# Nanobody mutations against a Clostridia putative Se/S carrier protein-like domain

Target, a putative Se/S carrier protein-like domain-containing protein: MTILAVFRSRAQCMDYAGRLYKYGVAAQTVSAPKEAHIGCGLCVRFDSAAFVRAQAVLRLGRYSAFKGFYKMEYRNGRPVVAPYSAVYGG

Starting nanobody, numbered sequentially along the chain: QVQLVESGGGVVQPGRSLRLSCAASGSTSRIFGMGWYRQAPGKQRELVASIFIKGGYTNYADSVKGRFTISRDNSKNTMYLQMNSLKPEDTAVYYCYAASLDDDDDNSLGADEYWGQGTQVTVSS

Folding the sequences together gives this model.
């Protein structure tokens, strides 16, 4: 399952992706999909197996422009995006 | 397992200083980052300062930049928060936080997270 971490800041998005790489998470920066309805934004895309580690890195990195985690999958060739909060607030 | 013990909290007047300590014990070799969070009444916990062990990279909340300094003594597995020029809005319970790589598997991408019990900091005139 693909996870998107969405940011309003390109600099923070790139910093987060680089930090994830440093701690062994394969991550890519991509444009936010239109289906997320979060406006223009940049995302870090990574596999859900890394979610807990990615969340810990986020907590330590002080990312004020972070907007949320989302899950993405394809249905009939179209991306479907929903909030992902397996351990939200927690 | 990791245990985190905070100390150094108290009641002080505005403009004064405090130094918080967080001693980490147990299986500390896999800790990759540590930080201080605070929670004021009616608010969510927020990151105050953090340090990544590799490279010593630090982060600060905007509200504390220039006033607070995070540091770490590797030989003692102890993290510190020097809190200068304290303001009433710094009043909160301060929690030590540590993130550790989970164990062993080349395919493992998890983490374990640890929290201290908290130490109260009160800044009032």
């Amino acid at each position: 399952m693909t996870i998107l971490a969405v940011f309003r800041s390109r600099a923070q998005c790139m910093d987060y992706a680089g930090r994830l790489y440093k701690y062994g998470v394969a991550a890519q920066t991509v444009s936010a999909p239109k289906e997320a309805h979060i406006g223009c934004g940049l995302c870090v895309r990574f596999d859900s197996a890394a979610f807990v580690r990615a969340q810990a890195v986020l907590r330590l990195g002080r990312y004020s422009a972070f907007k949320g985690f989302y899950k993405m999958e394809y249905r009939n060739g179209r991306p479907v995006v929903a909030p992902y909060s397996a351990v939200y607030g927690g | 397992q990791v245990q985190l013990v905070e100390s150094g909290g108290g009641v002080v007047q505005p403009g004064r200083s405090l130094r918080l300590s967080c001693a980490a014990s147990g299986s500390t070799s896999r800790i990759f980052g540590m930080g201080w969070y605070r929670q004021a009444p009616g608010k969510q916990r927020e990151l105050v300062a953090s340090i990544f062990i590799k490279g010593g990279y630090t982060n600060y909340a905007d509200s504390v930049k220039g006033r607070f300094t995070i540091s770490r003594d590797n030989s003692k597995n102890t993290m510190y928060l020097q809190m200068n020029s304290l303001k009433p809005e710094d009043t909160a319970v301060y929690y030590c936080y540590a993130a550790s790589l989970d164990d062993d598997d080349d395919n493992s991408l998890g983490a374990d997270e640890y929290w201290g019990q908290g130490t109260q900091v009160t800044v009032s005139s």

Every structure and binding outcome here comes from computation, not experiment.

## Y97N

Q: Is Y97N a predicted gain, loss or wash?

A: A large loss. Y97, at the base of CDR3, rests against target L60, and with asparagine no reliable complex emerges. A small polar side chain probably cannot cover that leucine.

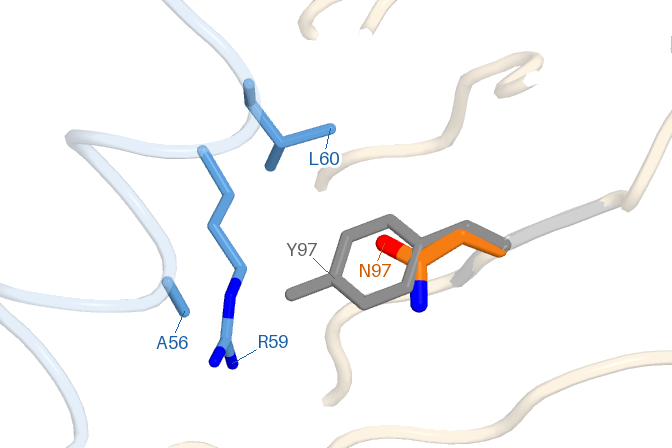
Y97N overlaid on the earlier pose near target A56, R59 and L60, with the old side chain gray, the new orange and target residues blue. Only one of the repeated predictions is pictured each time, with dashes for its possible hydrogen bonds; the text goes by what most predictions agree on, which may be fewer bonds.

## F32Y, A99L and N107D

Q: Should F32Y, A99L and N107D let the binder engage the target more strongly?

A: No, far less strongly, the prediction says. F32 in CDR1 lies against target Y23, V57 and L60. In CDR3, A99 grazes target A56 and L60, while N107 has no lasting partner. The variant's placement is uncertain, and no single mutation can be blamed.

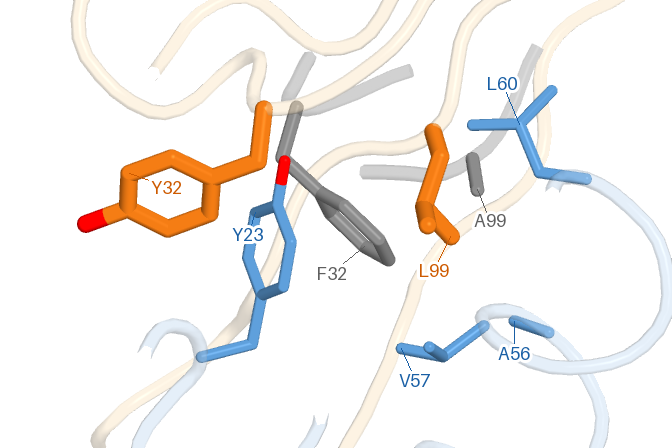
F32Y and A99L near target Y23, A56, V57 and L60.

## Y57F

Q: How does Y57F stack up against the best design so far on predicted binding?

A: Roughly level. Y57 in CDR2 leans on target R19, while phenylalanine only brushes R19 and K22. The hydroxyl seems dispensable.

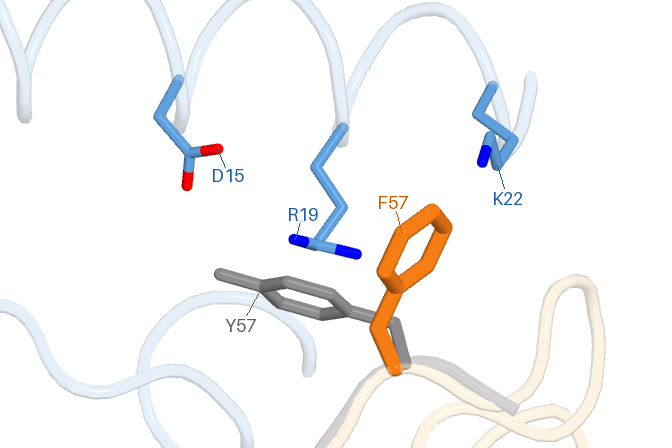
Y57F near target D15, R19 and K22.

## F32G, G33N and Y57V

Q: Are F32G, G33N and Y57V predicted to hurt the interaction?

A: Yes, badly, and no dependable pose remains. The variant removes the binder rings that meet target Y23, V57, L60 and R19, and enlarges CDR1's G33 beside target L60. Lost hydrophobic contact and crowding are both plausible causes.

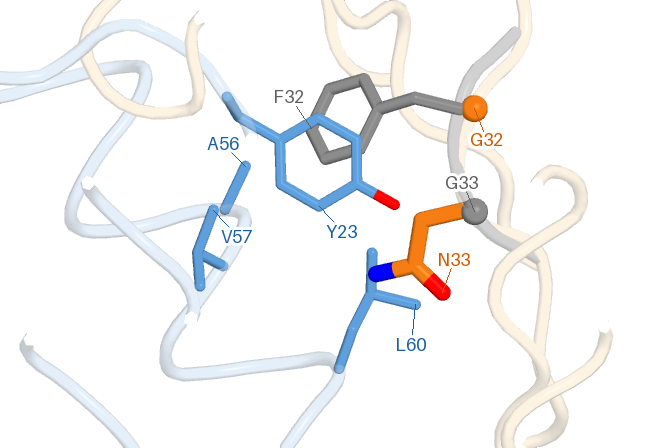
F32G and G33N overlaid on the earlier pose near target Y23, A56, V57 and L60.

## E113N

Q: Would E113N make a stronger or a weaker candidate?

A: Neither; predicted binding is about equivalent. The salt bridge from CDR3's E113 to target R59 becomes a hydrogen bond, and binder Y97 now also meets R59. A neutral polar partner apparently suffices.

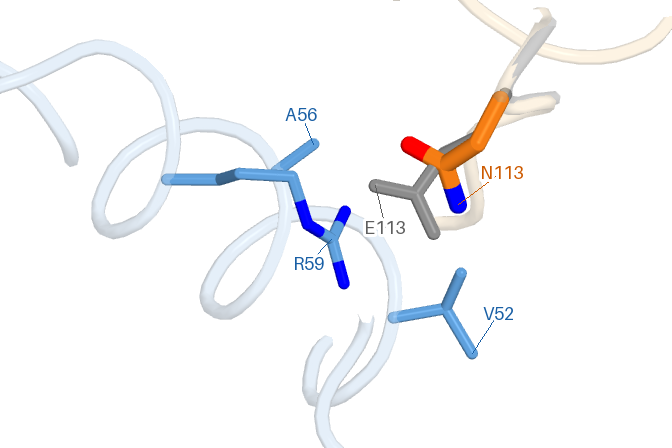
E113N near target V52, A56 and R59.

## A99L

Q: Is A99L alone a predicted gain, loss or wash?

A: A gain, and it is carried forward. Alanine only skims target A56 and L60, whereas leucine settles against A56 and Y88, probably filling spare room. The pose shifts: binder F32 reaches target A56, framework L47 reaches L60, and K54 trades contact with K22 for a backbone hydrogen bond to Y23. Binder L109 loses its contacts with target A50 and R53.

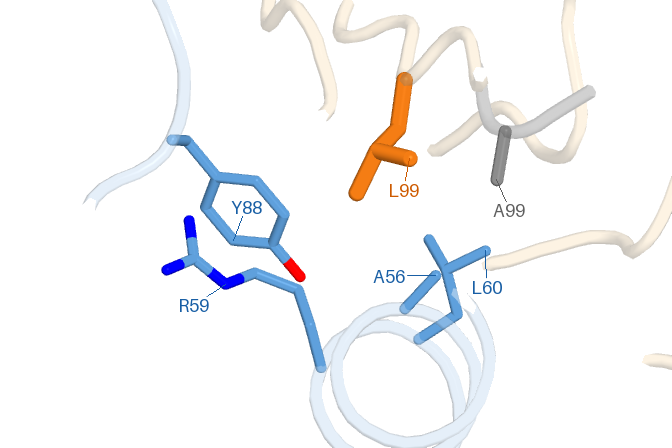
A99L near target A56, R59, L60 and Y88.

## F52I, L99F and G110P

Q: Should F52I, L99F and G110P let the binder engage more strongly?

A: No, far less strongly, in a different predicted pose. F52 in CDR2 covers target Y23, V57 and L60, but isoleucine lands on Q55 and A56. Binder F99 meets target R53 and A56, and CDR3's P110 loses glycine's faint contact with V52. The mutations' effects cannot be separated.

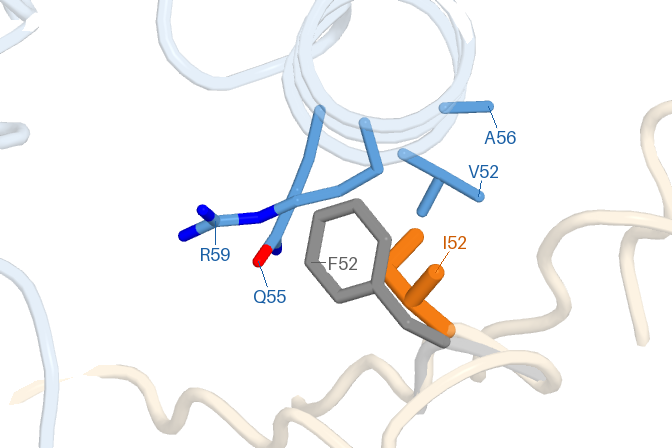
F52I near target V52, Q55, A56 and R59, with the old binder overlaid on the new pose.

## Y97D

Q: How does Y97D compare with the best design so far on predicted binding?

A: Far behind. The pose shifts, and aspartate merely grazes target Y23 instead of covering L60. Binder L47 also leaves that leucine. Together with Y97N, this suggests the position needs a large side chain with a nonpolar face.

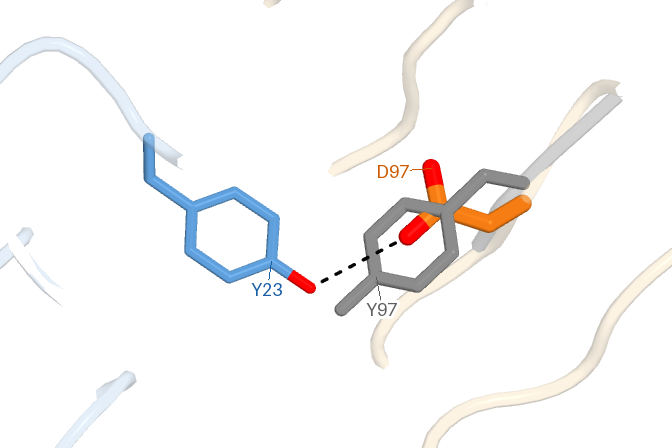
Y97D near target Y23, with the old binder overlaid on the new pose.

## G110F

Q: Is G110F predicted to hurt the interaction?

A: No, it stays about the same. Like glycine, phenylalanine only brushes target V52, so the ring apparently finds no pocket to fill.

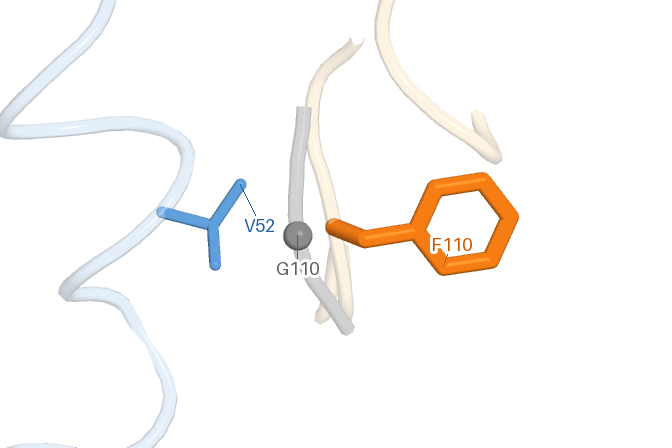
G110F near target V52.

## G55D

Q: Would G55D make a stronger or a weaker candidate?

A: Neither, by prediction. G55 in CDR2 has no steady partner, while aspartate forms salt bridges with target R19 and K22. Losses elsewhere may offset them: binder F32 leaves target A56 and L60, and N59 loses a hydrogen bond to R19.

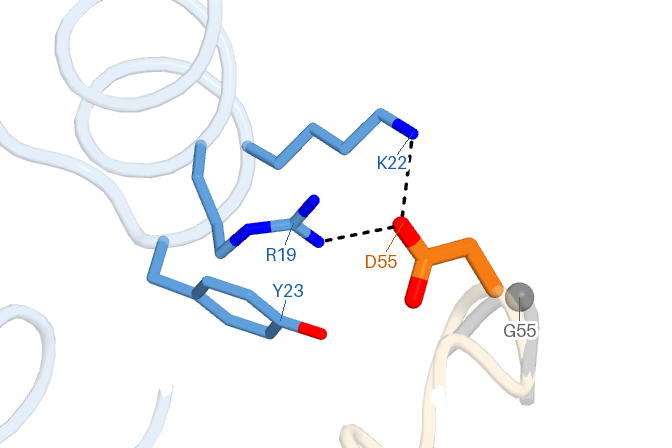
G55D near target R19, K22 and Y23, with the old binder overlaid on the new pose.

## F32V

Q: Is F32V a predicted gain, loss or wash?

A: A loss. Phenylalanine spans target Y23, R53, A56, V57 and L60, but valine keeps only Y23. The pose shifts, and binder F52 loses target V57. Valine is hydrophobic but probably too short for this patch.

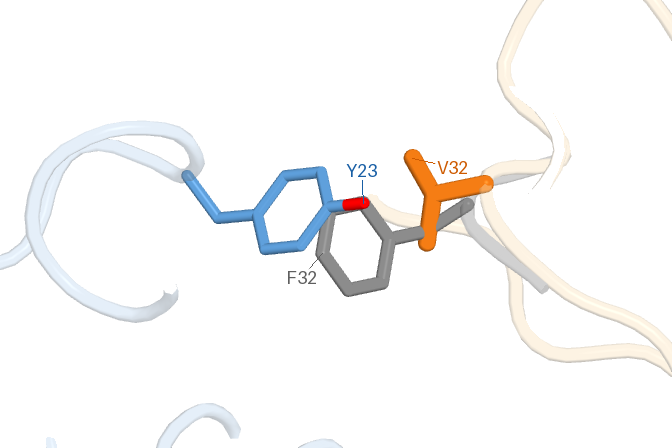
F32V near target Y23, with the old binder overlaid on the new pose.

## Y57N

Q: Should Y57N let the binder engage more strongly?

A: No, about as strongly, by prediction. Tyrosine now only grazes target Y23, while asparagine lies against R19 and hydrogen-bonds to it. Binder N59 loses its own bond to that arginine, so the exchange may be even.

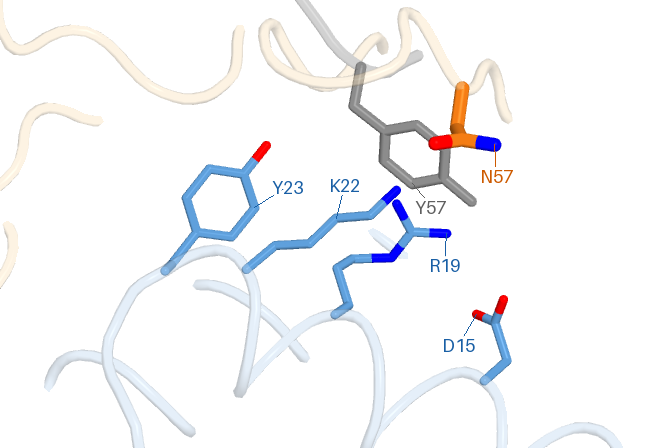
Y57N near target D15, R19, K22 and Y23.

## K54M, G55D and Y57R

Q: How does the K54M, G55D and Y57R variant stack up on predicted binding?

A: Ahead, and all three CDR2 mutations are carried forward. Position 54 gives up its backbone bond to target Y23, and methionine rests against K22. Binder D55 bridges to target R19 and K22. Binder R57 bridges to target D15, though it also lies against the like-charged R19. Elsewhere, binder D102 pairs with target R53. G55D alone was a wash, so the gain presumably needs at least one of its companions.

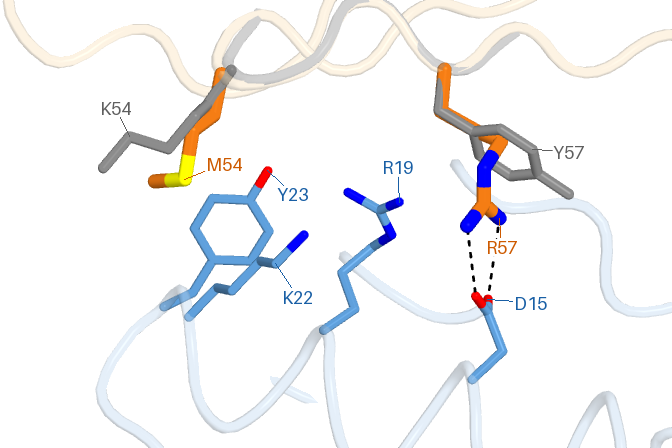
Y57R and K54M near target D15, R19, K22 and Y23, with the old binder overlaid on the new pose.

## L109I

Q: Is L109I predicted to hurt the interaction?

A: No, it stays about the same. L109 in CDR3 touches target A49 and A50 and shares a backbone hydrogen bond with R53. Isoleucine loses that bond but lies against A50 and R53, so either nonpolar shape seems to serve.

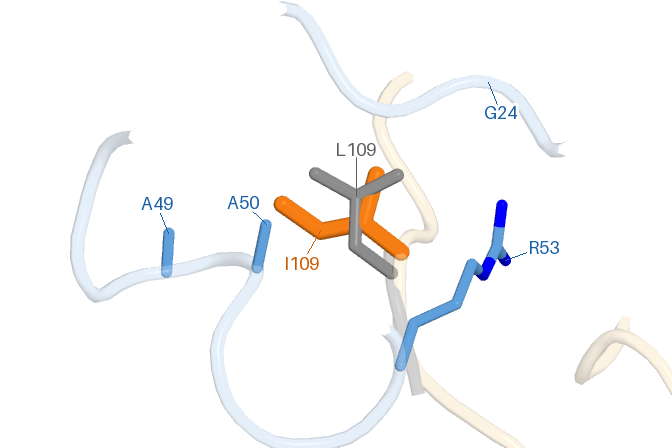
L109I near target G24, A49, A50 and R53.

## L101R

Q: Would L101R make a stronger or a weaker candidate?

A: Much weaker, the prediction suggests. L101 in CDR3 rests against target R53. Arginine replaces that contact with a positive charge beside another, so repulsion is the likely cause.

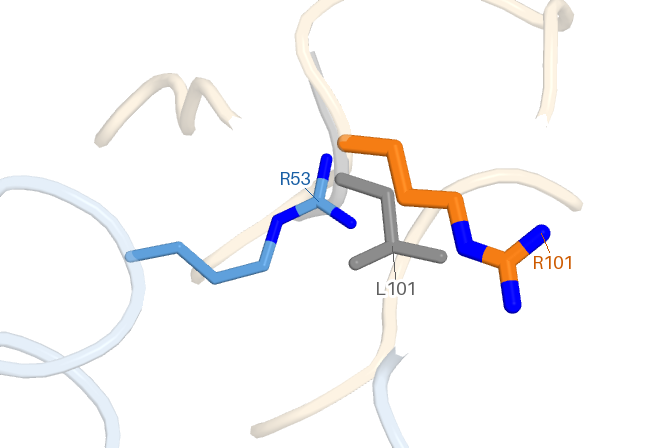
L101R near target R53.

## R57T

Q: Is R57T a predicted gain, loss or wash?

A: A wash, so R57 stays. Threonine gives up the salt bridge to target D15, but swaps the like-charge pairing with R19 for a hydrogen bond. The D15 bridge appears optional.

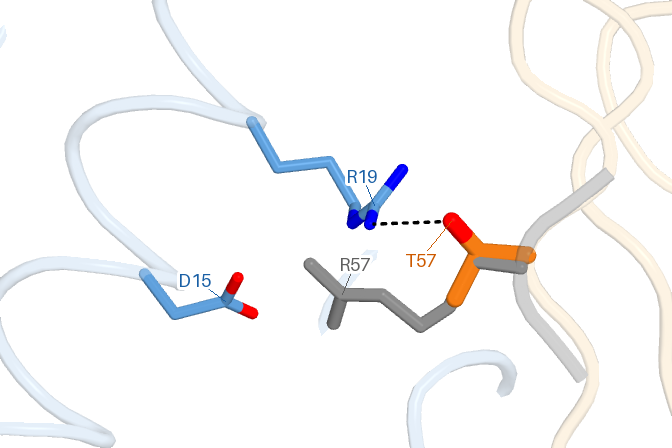
R57T near target D15 and R19.

## S108R

Q: Should S108R let the binder engage more strongly?

A: Yes, by prediction, and it is carried forward. S108 in CDR3 has a backbone hydrogen bond with target R53, while arginine only skims A49, which hardly explains the gain. The benefit may be indirect: binder L47 gains a backbone bond to target R62, and L109 gains contact with V25 and a backbone bond to A49. Those L109 contacts also appear with R57T, however, without a gain.

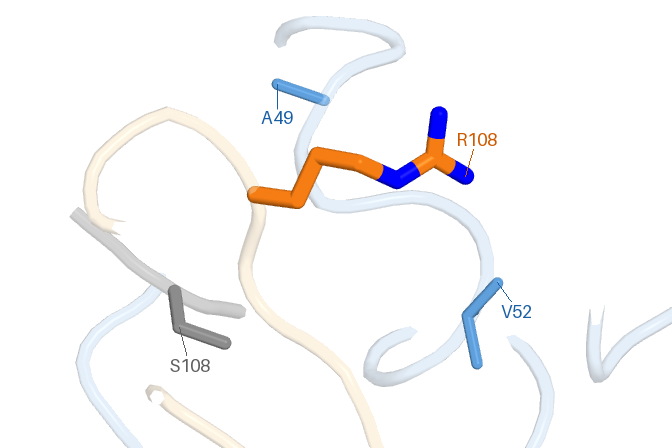
S108R near target A49 and V52.

## M54K, L99V and R108S

Q: How does the M54K, L99V and R108S variant compare on predicted binding?

A: Far behind, in a different pose. Binder position 54 leaves target K22 and Y23, putting lysine near the positive R59. Binder position 99 moves from target A56 and L60 to V52, R53 and A56, and S108 has no lasting contact. The loss cannot be assigned to one mutation.

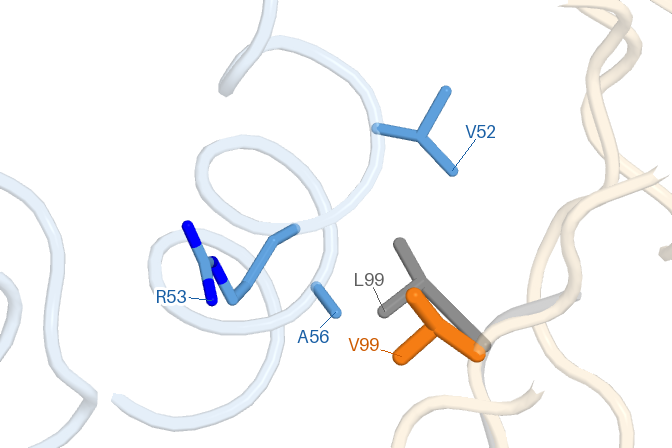
L99V near target V52, R53 and A56, with the old binder overlaid on the new pose.

## F52R

Q: Is F52R predicted to hurt the interaction?

A: Yes, badly. Binder F52 covers target R19, Y23, V57, L60 and G61, and with arginine no trustworthy complex emerges. A flexible positive side chain probably suits neither the nonpolar patch nor the neighboring R19.

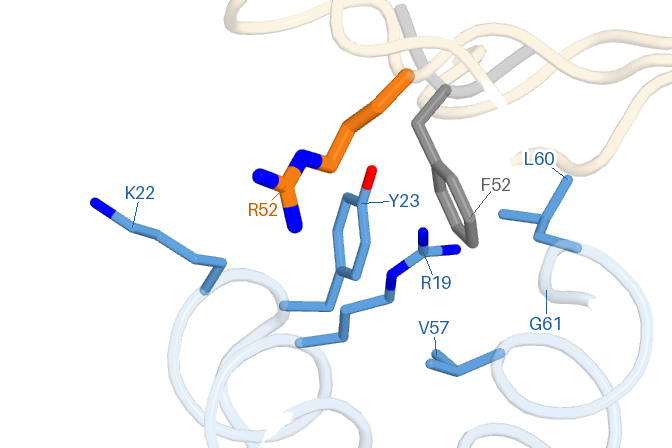
F52R near target R19, K22, Y23, V57, L60 and G61.

## The final design

The best design overall carries K54M, G55D, Y57R, A99L and S108R. Its interface is confidently modelled, and its predicted binding is far better than the starting design's.

Final nanobody: QVQLVESGGGVVQPGRSLRLSCAASGSTSRIFGMGWYRQAPGKQRELVASIFIMDGRTNYADSVKGRFTISRDNSKNTMYLQMNSLKPEDTAVYYCYALSLDDDDDNRLGADEYWGQGTQVTVSS

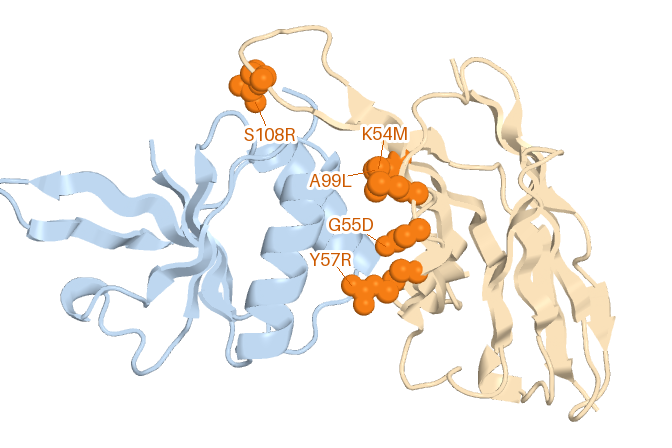
The whole final complex, with the target pale blue, the binder pale orange and side chains that differ from the start as orange spheres.

## What this target wants from a binder

The predictions favor large nonpolar surfaces over the target's helical patch of Y23, A56, V57 and L60. Binder F32, F52 and Y97 supply aromatic rings, and leucine does better than alanine at 99. Alongside them, binder S50 and N59 hydrogen-bond to the backbone of target L60.

The surrounding target surface is largely positive. In the final model, binder M54 lies against target K22 and Y23, and D55 pairs with R19 and K22, though that pairing alone brings no gain. Target R53 meets binder L101, D103 and the CDR3 backbone. Arginine is favored at binder position 108, for unclear reasons.

Binder position 57 accepts aromatic, polar or charged side chains, and 109, 110 and 113 each tolerate the single substitution tried. The predictions argue against shrinking F32, placing small polar or acidic residues at 97, and putting arginine at 52 or 101.